Substitutions in a nanobody designed against DNA-directed RNA polymerase subunit alpha

Target sequence: MMFAEVEMKLAQYAQWAGNPLRPLNFPGRSIYARAIPDTIDEDALPALSDEEARAVGNALLALKQHQPQSHRAIEARFFFRMADDEIGRRCGLGTRKRVHEIRQRGYAFLQGRLSV

Starting nanobody, numbered sequentially along the chain: EVQLVESGGGLVQPGGSLRLSCAASGSISSSDPMAWYRQAPGKGRELVAGIFSLGDTIYADSVKGRFTISRDNAKNTLYLQMNSLRPEDTAVYYCAFFGLADDSNPGYYYWGQGTLVTVSS

Predicted starting complex, target first:
Amino acid sequence: MMFAEVEMKLAQYAQWAGNPLRPLNFPGRSIYARAIPDTIDEDALPALSDEEARAVGNALLALKQHQPQSHRAIEARFFFRMADDEIGRRCGLGTRKRVHEIRQRGYAFLQGRLSV
Amino acid sequence: EVQLVESGGGLVQPGGSLRLSCAASGSISSSDPMAWYRQAPGKGRELVAGIFSLGDTIYADSVKGRFTISRDNAKNTLYLQMNSLRPEDTAVYYCAFFGLADDSNPGYYYWGQGTLVTVSS
Repeated sequence: MMFAEVEMKLAQYAQWAGNPLRPLNFPGRSIYARAIPDTIDEDALPALSDEEARAVGNALLALKQHQPQSHRAIEARFFFRMADDEIGRRCGLGTRKRVHEIRQRGYAFLQGRLSV
Repeated sequence: EVQLVESGGGLVQPGGSLRLSCAASGSISSSDPMAWYRQAPGKGRELVAGIFSLGDTIYADSVKGRFTISRDNAKNTLYLQMNSLRPEDTAVYYCAFFGLADDSNPGYYYWGQGTLVTVSS
């Protein structure tokens, strides 16, 4: 996958941001299940340091300002746990293929900000 | 710290209505995304409705036209108005909140404890 490292950092960031100061009592699958292959345990993802998480978060803020469609698609994918066809229908971003393209554009932007 | 407290669940007949509330306490931004998820017994969690950081909303196909998500920024409260309820809407409903990083905050993500909705004769 062309942006596998960016996608992993986004999954790690969503996990880091959700590292709760409070109990997570949600039964069933983790909120990261759709962004991560089913065979990967979310608890097994390498933890981001606070410095790394801040860098990803700042890159996401820049993405929101510069490419709001890409930010929305990435937000839907990693935080709302939506699949691309779902994002296309519910967010008005077109087909699965178009959503994939929009996310790839966002990943390229993030890659440049994160020096990866 | 952020705490999320859901309320408004209960037993209702098919065709009835309920309004769920999720009161958020602590330091939150009015532009942070929020959502309602539900989980029926023995099934996976699903997104019911969400509000994006830019303010637009989404709905699961199964609830579109019947449910309305809204947010009262002055009260830091997320709502789910559920109309024309069906037995298949029976689930524990969870409020979720997550903020993105900014200059002051590294980001965060929180869940409520859930509120049970039972739609039954």

Every structure and effect described here is computed, not measured.

1. What does a methyl group in CDR3 do? The variant is G107A, and the starting design, our first reference, has no reliable pose from which to read contacts. Result: The substitution is predicted to be neutral. The pose remains uncertain and the reference stays.

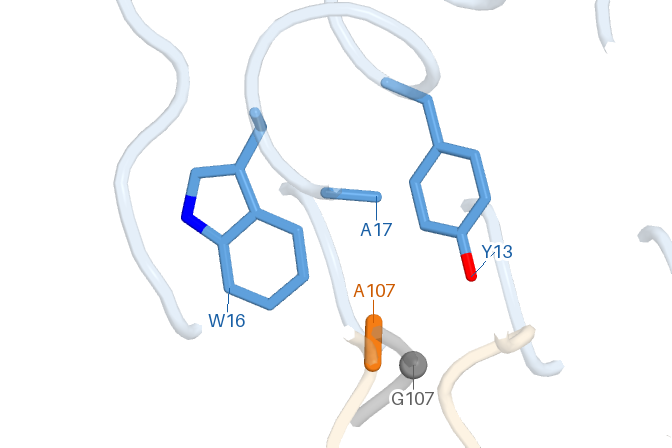
G107A near target Tyr13, Trp16 and Ala17, with the old side chain gray, the new one orange and target residues blue. These views use one predicted model apiece and draw its polar contacts as dashes; a bond that most other predictions lack is treated as absent in the text.

2. How does P33N/G50W fare? It puts an amide in CDR1 and a large ring in CDR2, at positions with no established contacts. Result: The variant comes out behind in the prediction. It has no dependable pose either, so contacts cannot explain why.

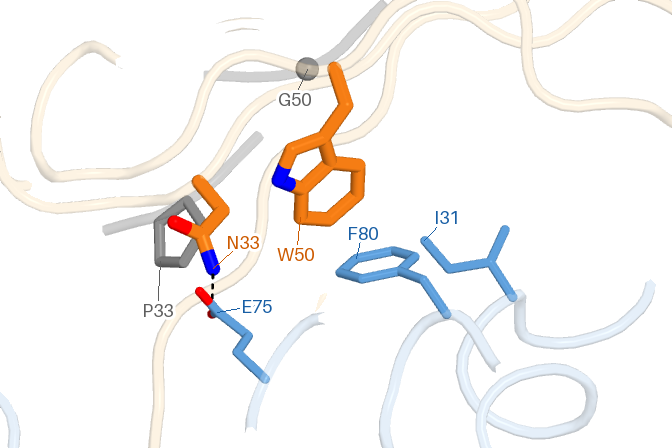
P33N/G50W with target Ile31, Glu75 and Phe80.

3. What follows from Y59Q, which trades a CDR2 aromatic ring, with no known partner, for an amide? Result: The prediction is about level. The binder's placement is still unresolved, and the substitution is dropped.

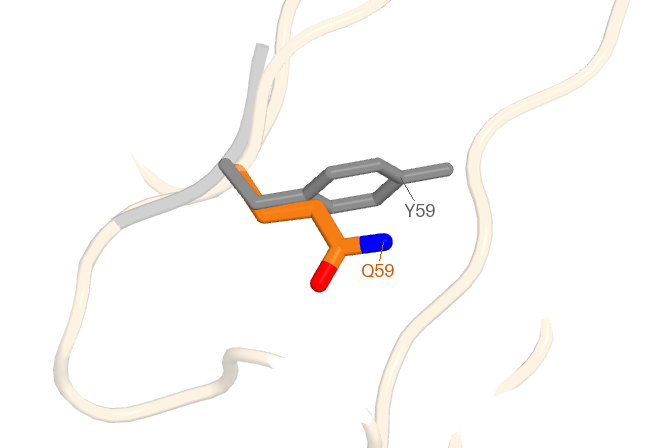
Y59Q, with the old binder laid onto the new pose and no target residue close enough to draw.

4. What happens when G50H/G107E gives polar side chains to two glycines whose contacts are unknown? Result: The pair is predicted to be deleterious. Without a trustworthy pose, no structural cause can be given.

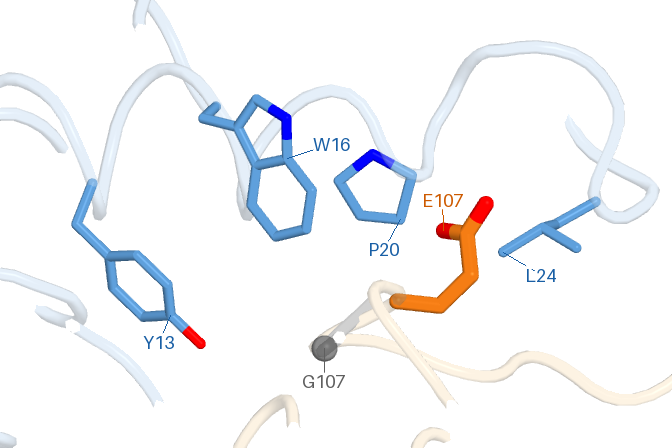
G107E near target Tyr13, Trp16, Pro20 and Leu24.

5. What does L100I/D102S/Y109F do to CDR3? It moves a branch, removes a charge and deletes a hydroxyl, again with no prior contacts to consult. Result: The variant comes out ahead in the prediction and becomes the reference. A credible pose appears. Binder Ile100 packs against target Tyr13, Gly57 and Phe79, while Ser102 grazes Arg54, Asn58 and Leu61. Binder Phe109 lies against target Ala17, Gly18, Asn19 and Phe79, with a backbone hydrogen bond to Ala17. A less polar loop plausibly suits this largely nonpolar surface, though this variant cannot apportion the credit.

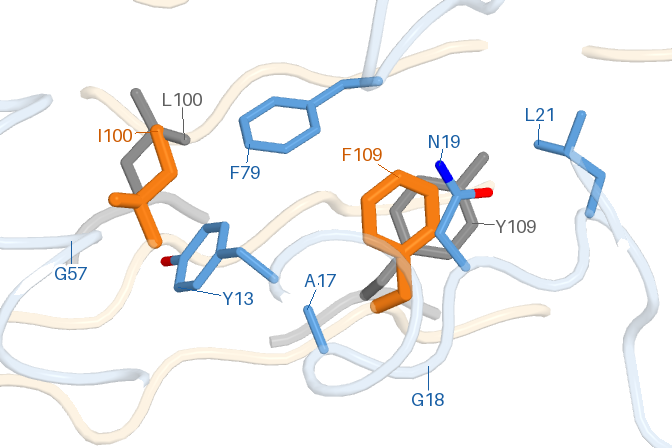
Y109F and L100I with target Tyr13, Ala17, Gly18, Asn19, Gly57 and Phe79.

6. How does the interface respond to S53R/Y59V/A101E? Binder Ser53 hydrogen-bonds to target Glu75 through side chain and backbone, Tyr59 brushes Arg90, and Ala101 packs against Tyr13 and Trp16, its backbone bonding to Tyr13. Result: The set is predicted to be strongly deleterious, and the pose is no longer reliable. Long, charged side chains may not fit where two small ones sat, but the three effects are inseparable.

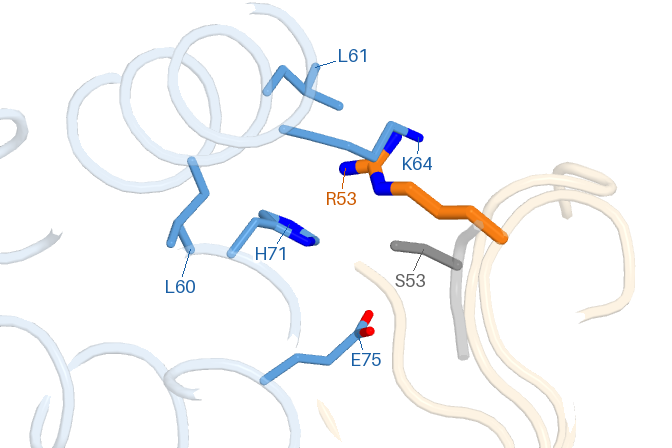
S53R laid onto the earlier pose, near target Leu61, Lys64, His71 and Glu75.

7. What is the effect of F98L/F109E? Binder Phe98 rests on target Phe79 and Phe80, and binder Phe109 covers Ala17 to Asn19 and Phe79. Result: This variant falls far behind in the prediction, with no convincing pose. Both rings that met target Phe79 are gone, and burying a carboxylate there would probably be costly.

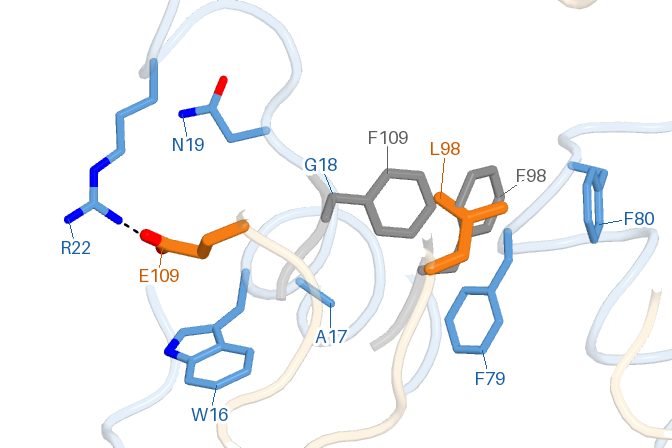
F109E and F98L with target Ala17, Gly18, Asn19, Phe79 and Phe80.

8. What if three residues grow, as in F52Y/D56E/G99L? Binder Phe52 nestles among target Arg72, Glu75, Ala76, Phe80 and Cys91. Binder Asp56 forms a salt bridge with Arg72, and Gly99 lightly touches Tyr13 and Ala17. Result: The predicted effect is severely deleterious, and the placement becomes uncertain. Crowding is a reasonable guess, although no one substitution can be blamed.

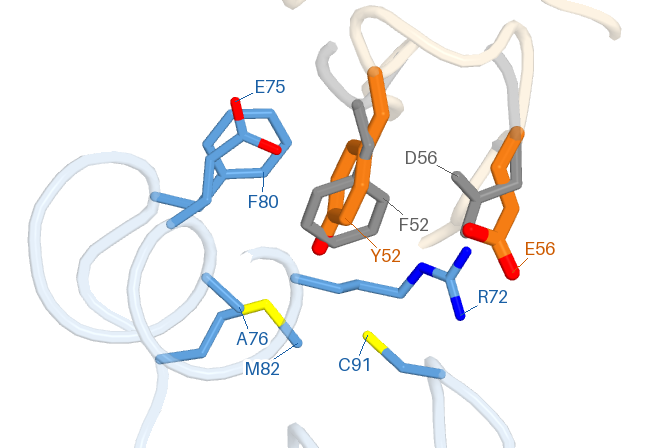
F52Y/D56E laid onto the earlier pose, with target Arg72, Glu75, Ala76, Phe80 and Cys91.

9. Where does G50L/Y59Q/F98M leave the design? Binder Gly50 just reaches target Phe80, Tyr59 skims Arg90, and Phe98 contacts both Phe79 and Phe80. Result: It comes out behind in the prediction. The pose shifts, and binder Leu50 packs on target Phe80 while Met98 keeps only Phe79. Binder Gln59 still skims Arg90, but Ile100 loses Tyr13 and Phe79. The leucine may gain its contact at the expense of CDR3 packing, or methionine may replace the ring poorly.

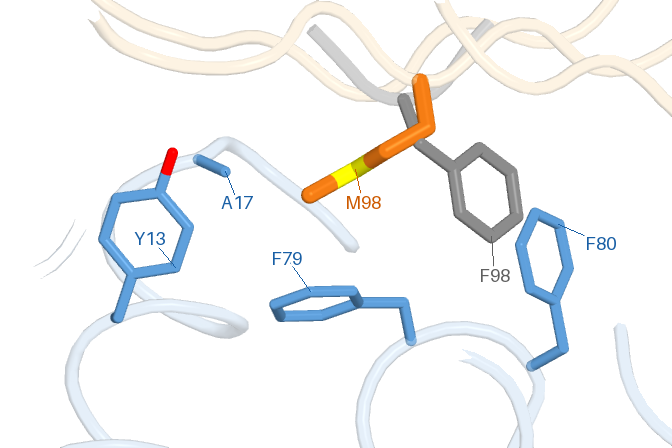
F98M with target Tyr13, Ala17, Phe79 and Phe80.

10. What does F52L do alone? The binder's ring at this position touches target Arg72, Glu75, Ala76, Phe80 and Cys91. Result: The substitution is predicted to be beneficial and is carried forward. In a shifted pose, binder Leu52 retains only Glu75 and Phe80, and Leu54 gains Arg72. Binder Asp56, Ile58 and Ile100 lose packing against Arg72, Cys91 and Tyr13, respectively. These contacts do not explain the gain.

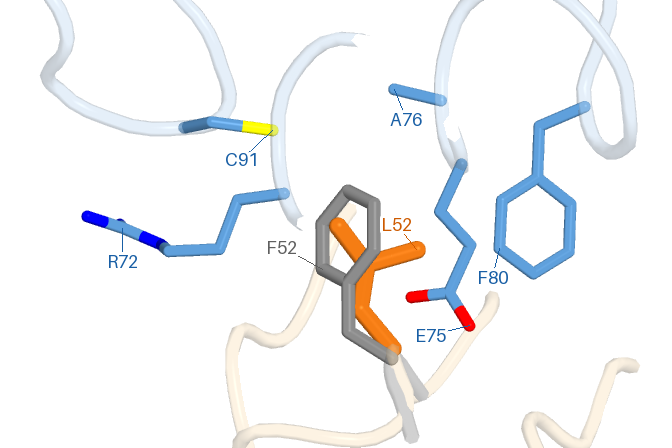
F52L with target Arg72, Glu75, Ala76, Phe80 and Cys91.

11. How does S31D/L54I compare? Binder Ser31 hydrogen-bonds to target Lys64, and Leu54 lies across Lys64, Pro68 and Arg72. Result: The pair is predicted to be deleterious. Binder Asp31 makes only slight contact with Lys64, and Ile54 keeps only Arg72. Binder Ser102 gains a backbone hydrogen bond to target Arg54, while Ala101 loses packing on Tyr13. In this setting, the hydrogen bond to Lys64 seems to be given up without a salt bridge in return.

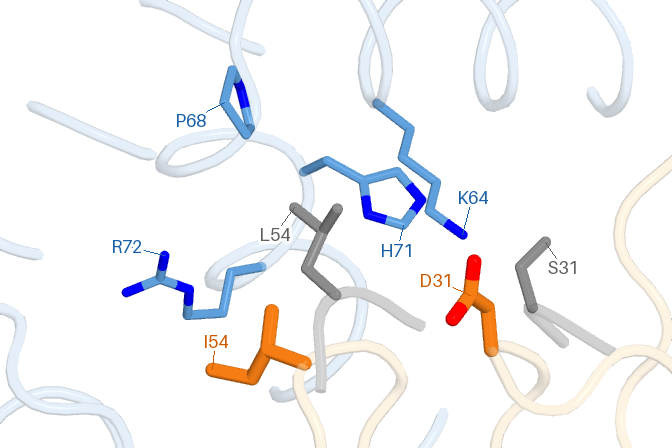
L54I and S31D with target Lys64, Pro68, His71 and Arg72.

12. What comes of shrinking two hydrophobic residues with L54G/F98L? Binder Leu54 spans target Lys64, Pro68 and Arg72, and Phe98 now packs on Phe80. Result: The variant lands far behind in the prediction and cannot be placed with confidence. Lost nonpolar packing is a likely cause. Both variants carrying Leu98 fare badly, though neither isolates it.

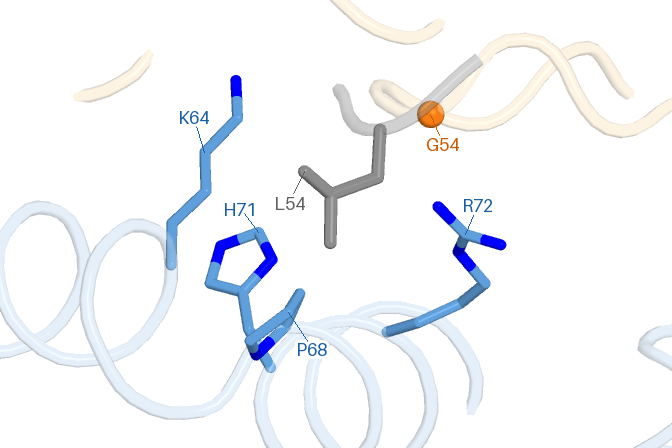
L54G with target Lys64, Pro68, His71 and Arg72.

13. What about S53Q, one polar side chain for another? Binder Ser53 makes side-chain and backbone hydrogen bonds to target Glu75. Result: A strongly deleterious effect is predicted, and no reliable pose remains. This substitution stands alone, so position 53 itself matters. Together with the Arg53 variant, it suggests that the site needs a short hydrogen-bond donor.

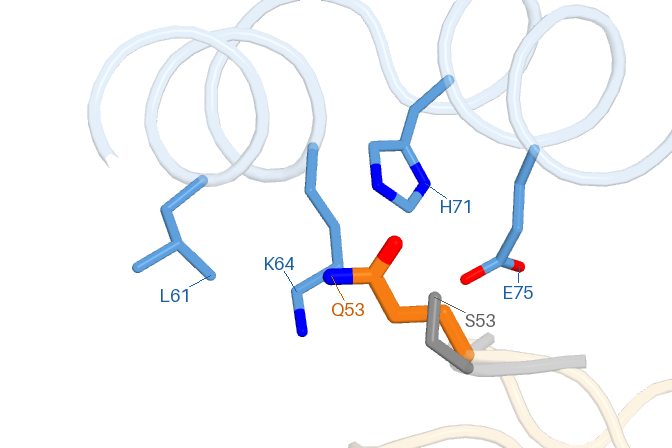
S53Q laid onto the earlier pose, with target Leu61, Lys64, His71 and Glu75.

14. What happens with L52F/L54I, which pairs two residues seen before? Binder Leu52 touches target Glu75 and Phe80, and Leu54 touches Lys64, Pro68 and Arg72. Result: The combination comes out ahead in the prediction and is the new reference. The pose shifts, and binder Phe52 regains Arg72, Ala76 and Cys91. Binder Ile54 and Asp56 pack on Arg72, and Phe109 adds Ala14. This design differs from variant 5 only by L54I, so isoleucine is favored alongside Phe52. Its setback beside Leu52 and Asp31 suggests that its value depends on its neighbors.

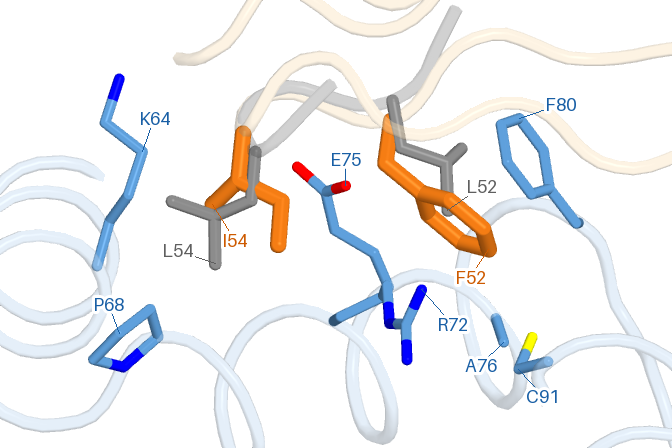
L52F/L54I with target Lys64, Pro68, Arg72, Glu75, Ala76, Phe80 and Cys91.

15. What do the two alanines of P33A/G50A bring? Binder Pro33 packs against target Glu75 and Phe80, and Gly50 is in marginal contact with Phe80. Result: They are predicted to be beneficial, and both are kept. Each alanine packs on Phe80, and binder Ile58 gains Cys91 while Ile100 loses Phe79. A methyl group may be enough to fill the space at position 50, where tryptophan, histidine and leucine all appeared in variants that fell behind. None of these variants tests the position alone.

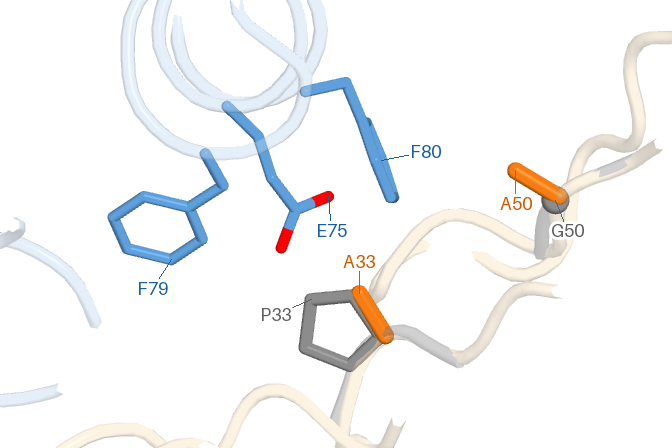
P33A/G50A with target Glu75, Phe79 and Phe80.

16. How does A101P/D103K affect CDR3? Binder Ala101 packs on target Tyr13 and Trp16, with backbone hydrogen bonds to Tyr13 and Asn58. Binder Asp103 also bonds to Asn58. Result: The prediction puts the variant far behind, without a dependable pose. Proline lacks a backbone NH and restricts the loop, while lysine reverses a charge, so either could disrupt these bonds.

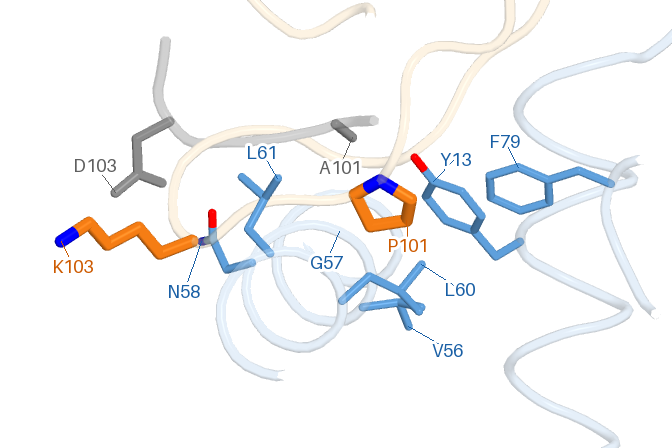
A101P/D103K laid onto the earlier pose, near target Tyr13, Gly57, Asn58 and Leu61.

17. What difference does one hydroxyl make in F109Y? Binder Phe109 packs on target Ala14, Ala17, Gly18 and Phe79, and bonds to Ala17 backbone to backbone. Result: The substitution is predicted to be strongly deleterious. The pose shifts, and Tyr109 keeps Ala17 and Gly18 but loses Ala14 and Phe79. Binder Ala35 gains Phe80, but Ala101 loses its bond to Asn58 and Tyr108 leaves Trp16. The nonpolar pocket probably cannot accommodate the hydroxyl, which suggests that Y109F contributed to the gain in variant 5.

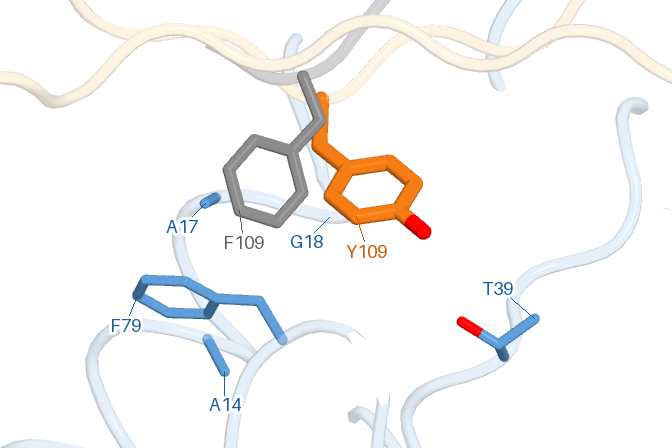
F109Y with target Ala14, Ala17, Gly18, Thr39 and Phe79.

18. What does G107P do? Binder Gly107 lightly contacts target Tyr13, Trp16 and Ala17. Result: It comes out far behind in the prediction. Binder Pro107 packs on Trp16, but its neighbor Tyr108 loses that contact. Proline's rigid backbone may distort the loop. Alanine was neutral here, though only in a design with no settled pose.

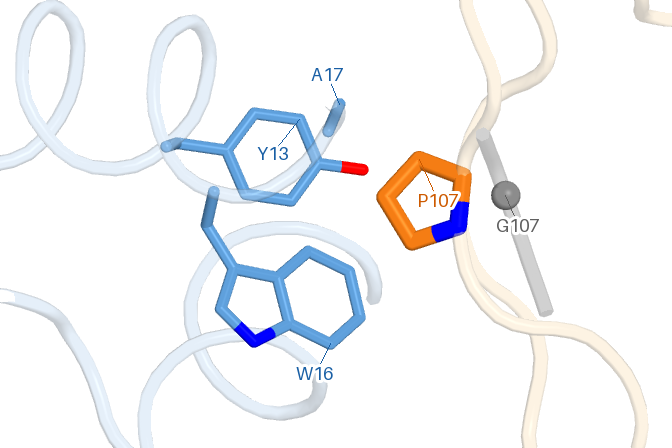
G107P with target Tyr13, Trp16 and Ala17.

19. How does S31D/Y59A fare on this reference? Binder Ser31 hydrogen-bonds to target Lys64, and the backbone of Tyr59 bonds to Arg90. Result: The pair is predicted to be beneficial and is adopted. Binder Asp31 forms a salt bridge with Lys64 and packs on Leu61, while Ala59 only grazes Arg90. Binder Gly107 gains a backbone bond to Tyr13, and Asp103 loses its bond to Asn58. The salt bridge, absent in variant 11, may explain the different outcome, but Y59A could also contribute.

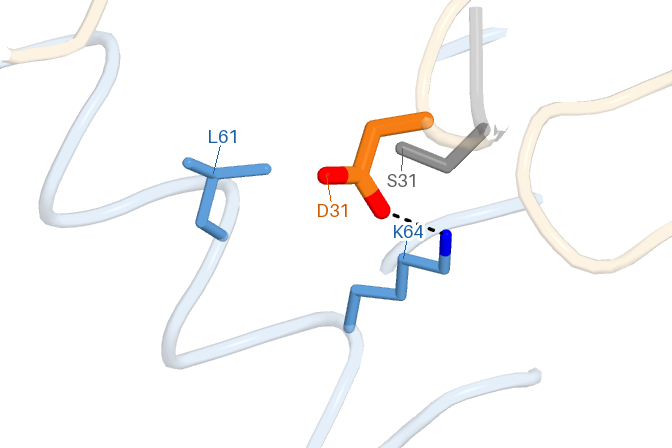
S31D with target Leu61 and Lys64.

The best design carries S31D/P33A/G50A/L54I/Y59A/L100I/D102S/Y109F and is predicted to be far ahead of the start, with a confidently modelled interface.

Final sequence: EVQLVESGGGLVQPGGSLRLSCAASGSISSDDAMAWYRQAPGKGRELVAAIFSIGDTIAADSVKGRFTISRDNAKNTLYLQMNSLRPEDTAVYYCAFFGIASDSNPGYFYWGQGTLVTVSS

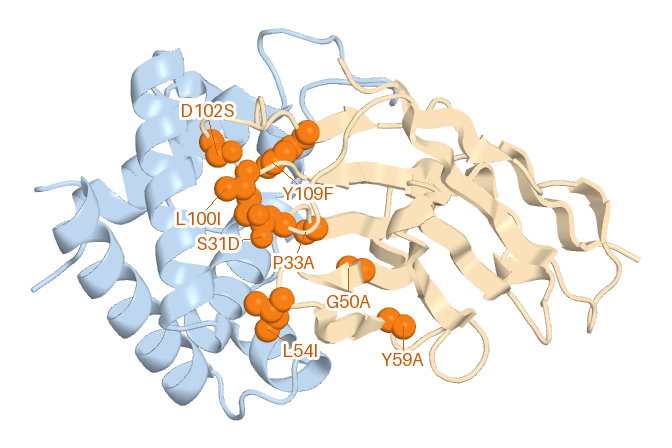
The final complex, with the target pale blue, the binder pale orange and side chains that differ from the start as orange spheres.

What does this target want from a binder? The predictions favor nonpolar packing around target Phe79 and Phe80. Binder Phe109 fits between Ala14, Ala17, Gly18, Tyr32 and Phe79, Phe98 meets both target phenylalanines, and small alanines at 33 and 50 sit against Phe80. In CDR2, they favor Phe52 together with Ile54, both reaching target Arg72, and a short Ser53 bonded to Glu75.

In the favored design, binder Asp31, Asp56 and Asp61 pair with target Lys64, Arg72 and Arg89, respectively. The backbones of binder Gly99, Ala101 and Gly107 bond to target Tyr13, while Ile100 packs on Gly57 and Leu61, and Tyr108 on Trp16. Binder Ile58, Arg45 and Trp111 add packing, though they, like Asp61, Tyr108 and most of the framework, are never varied.

The predictions argue most directly against tyrosine at binder position 109, glutamine at 53 and proline at 107. With less certainty, because the substitutions come in groups, they also disfavor bulk at 50 and 99, glycine at 54, proline or glutamate at 101, and loss of the ring at 98.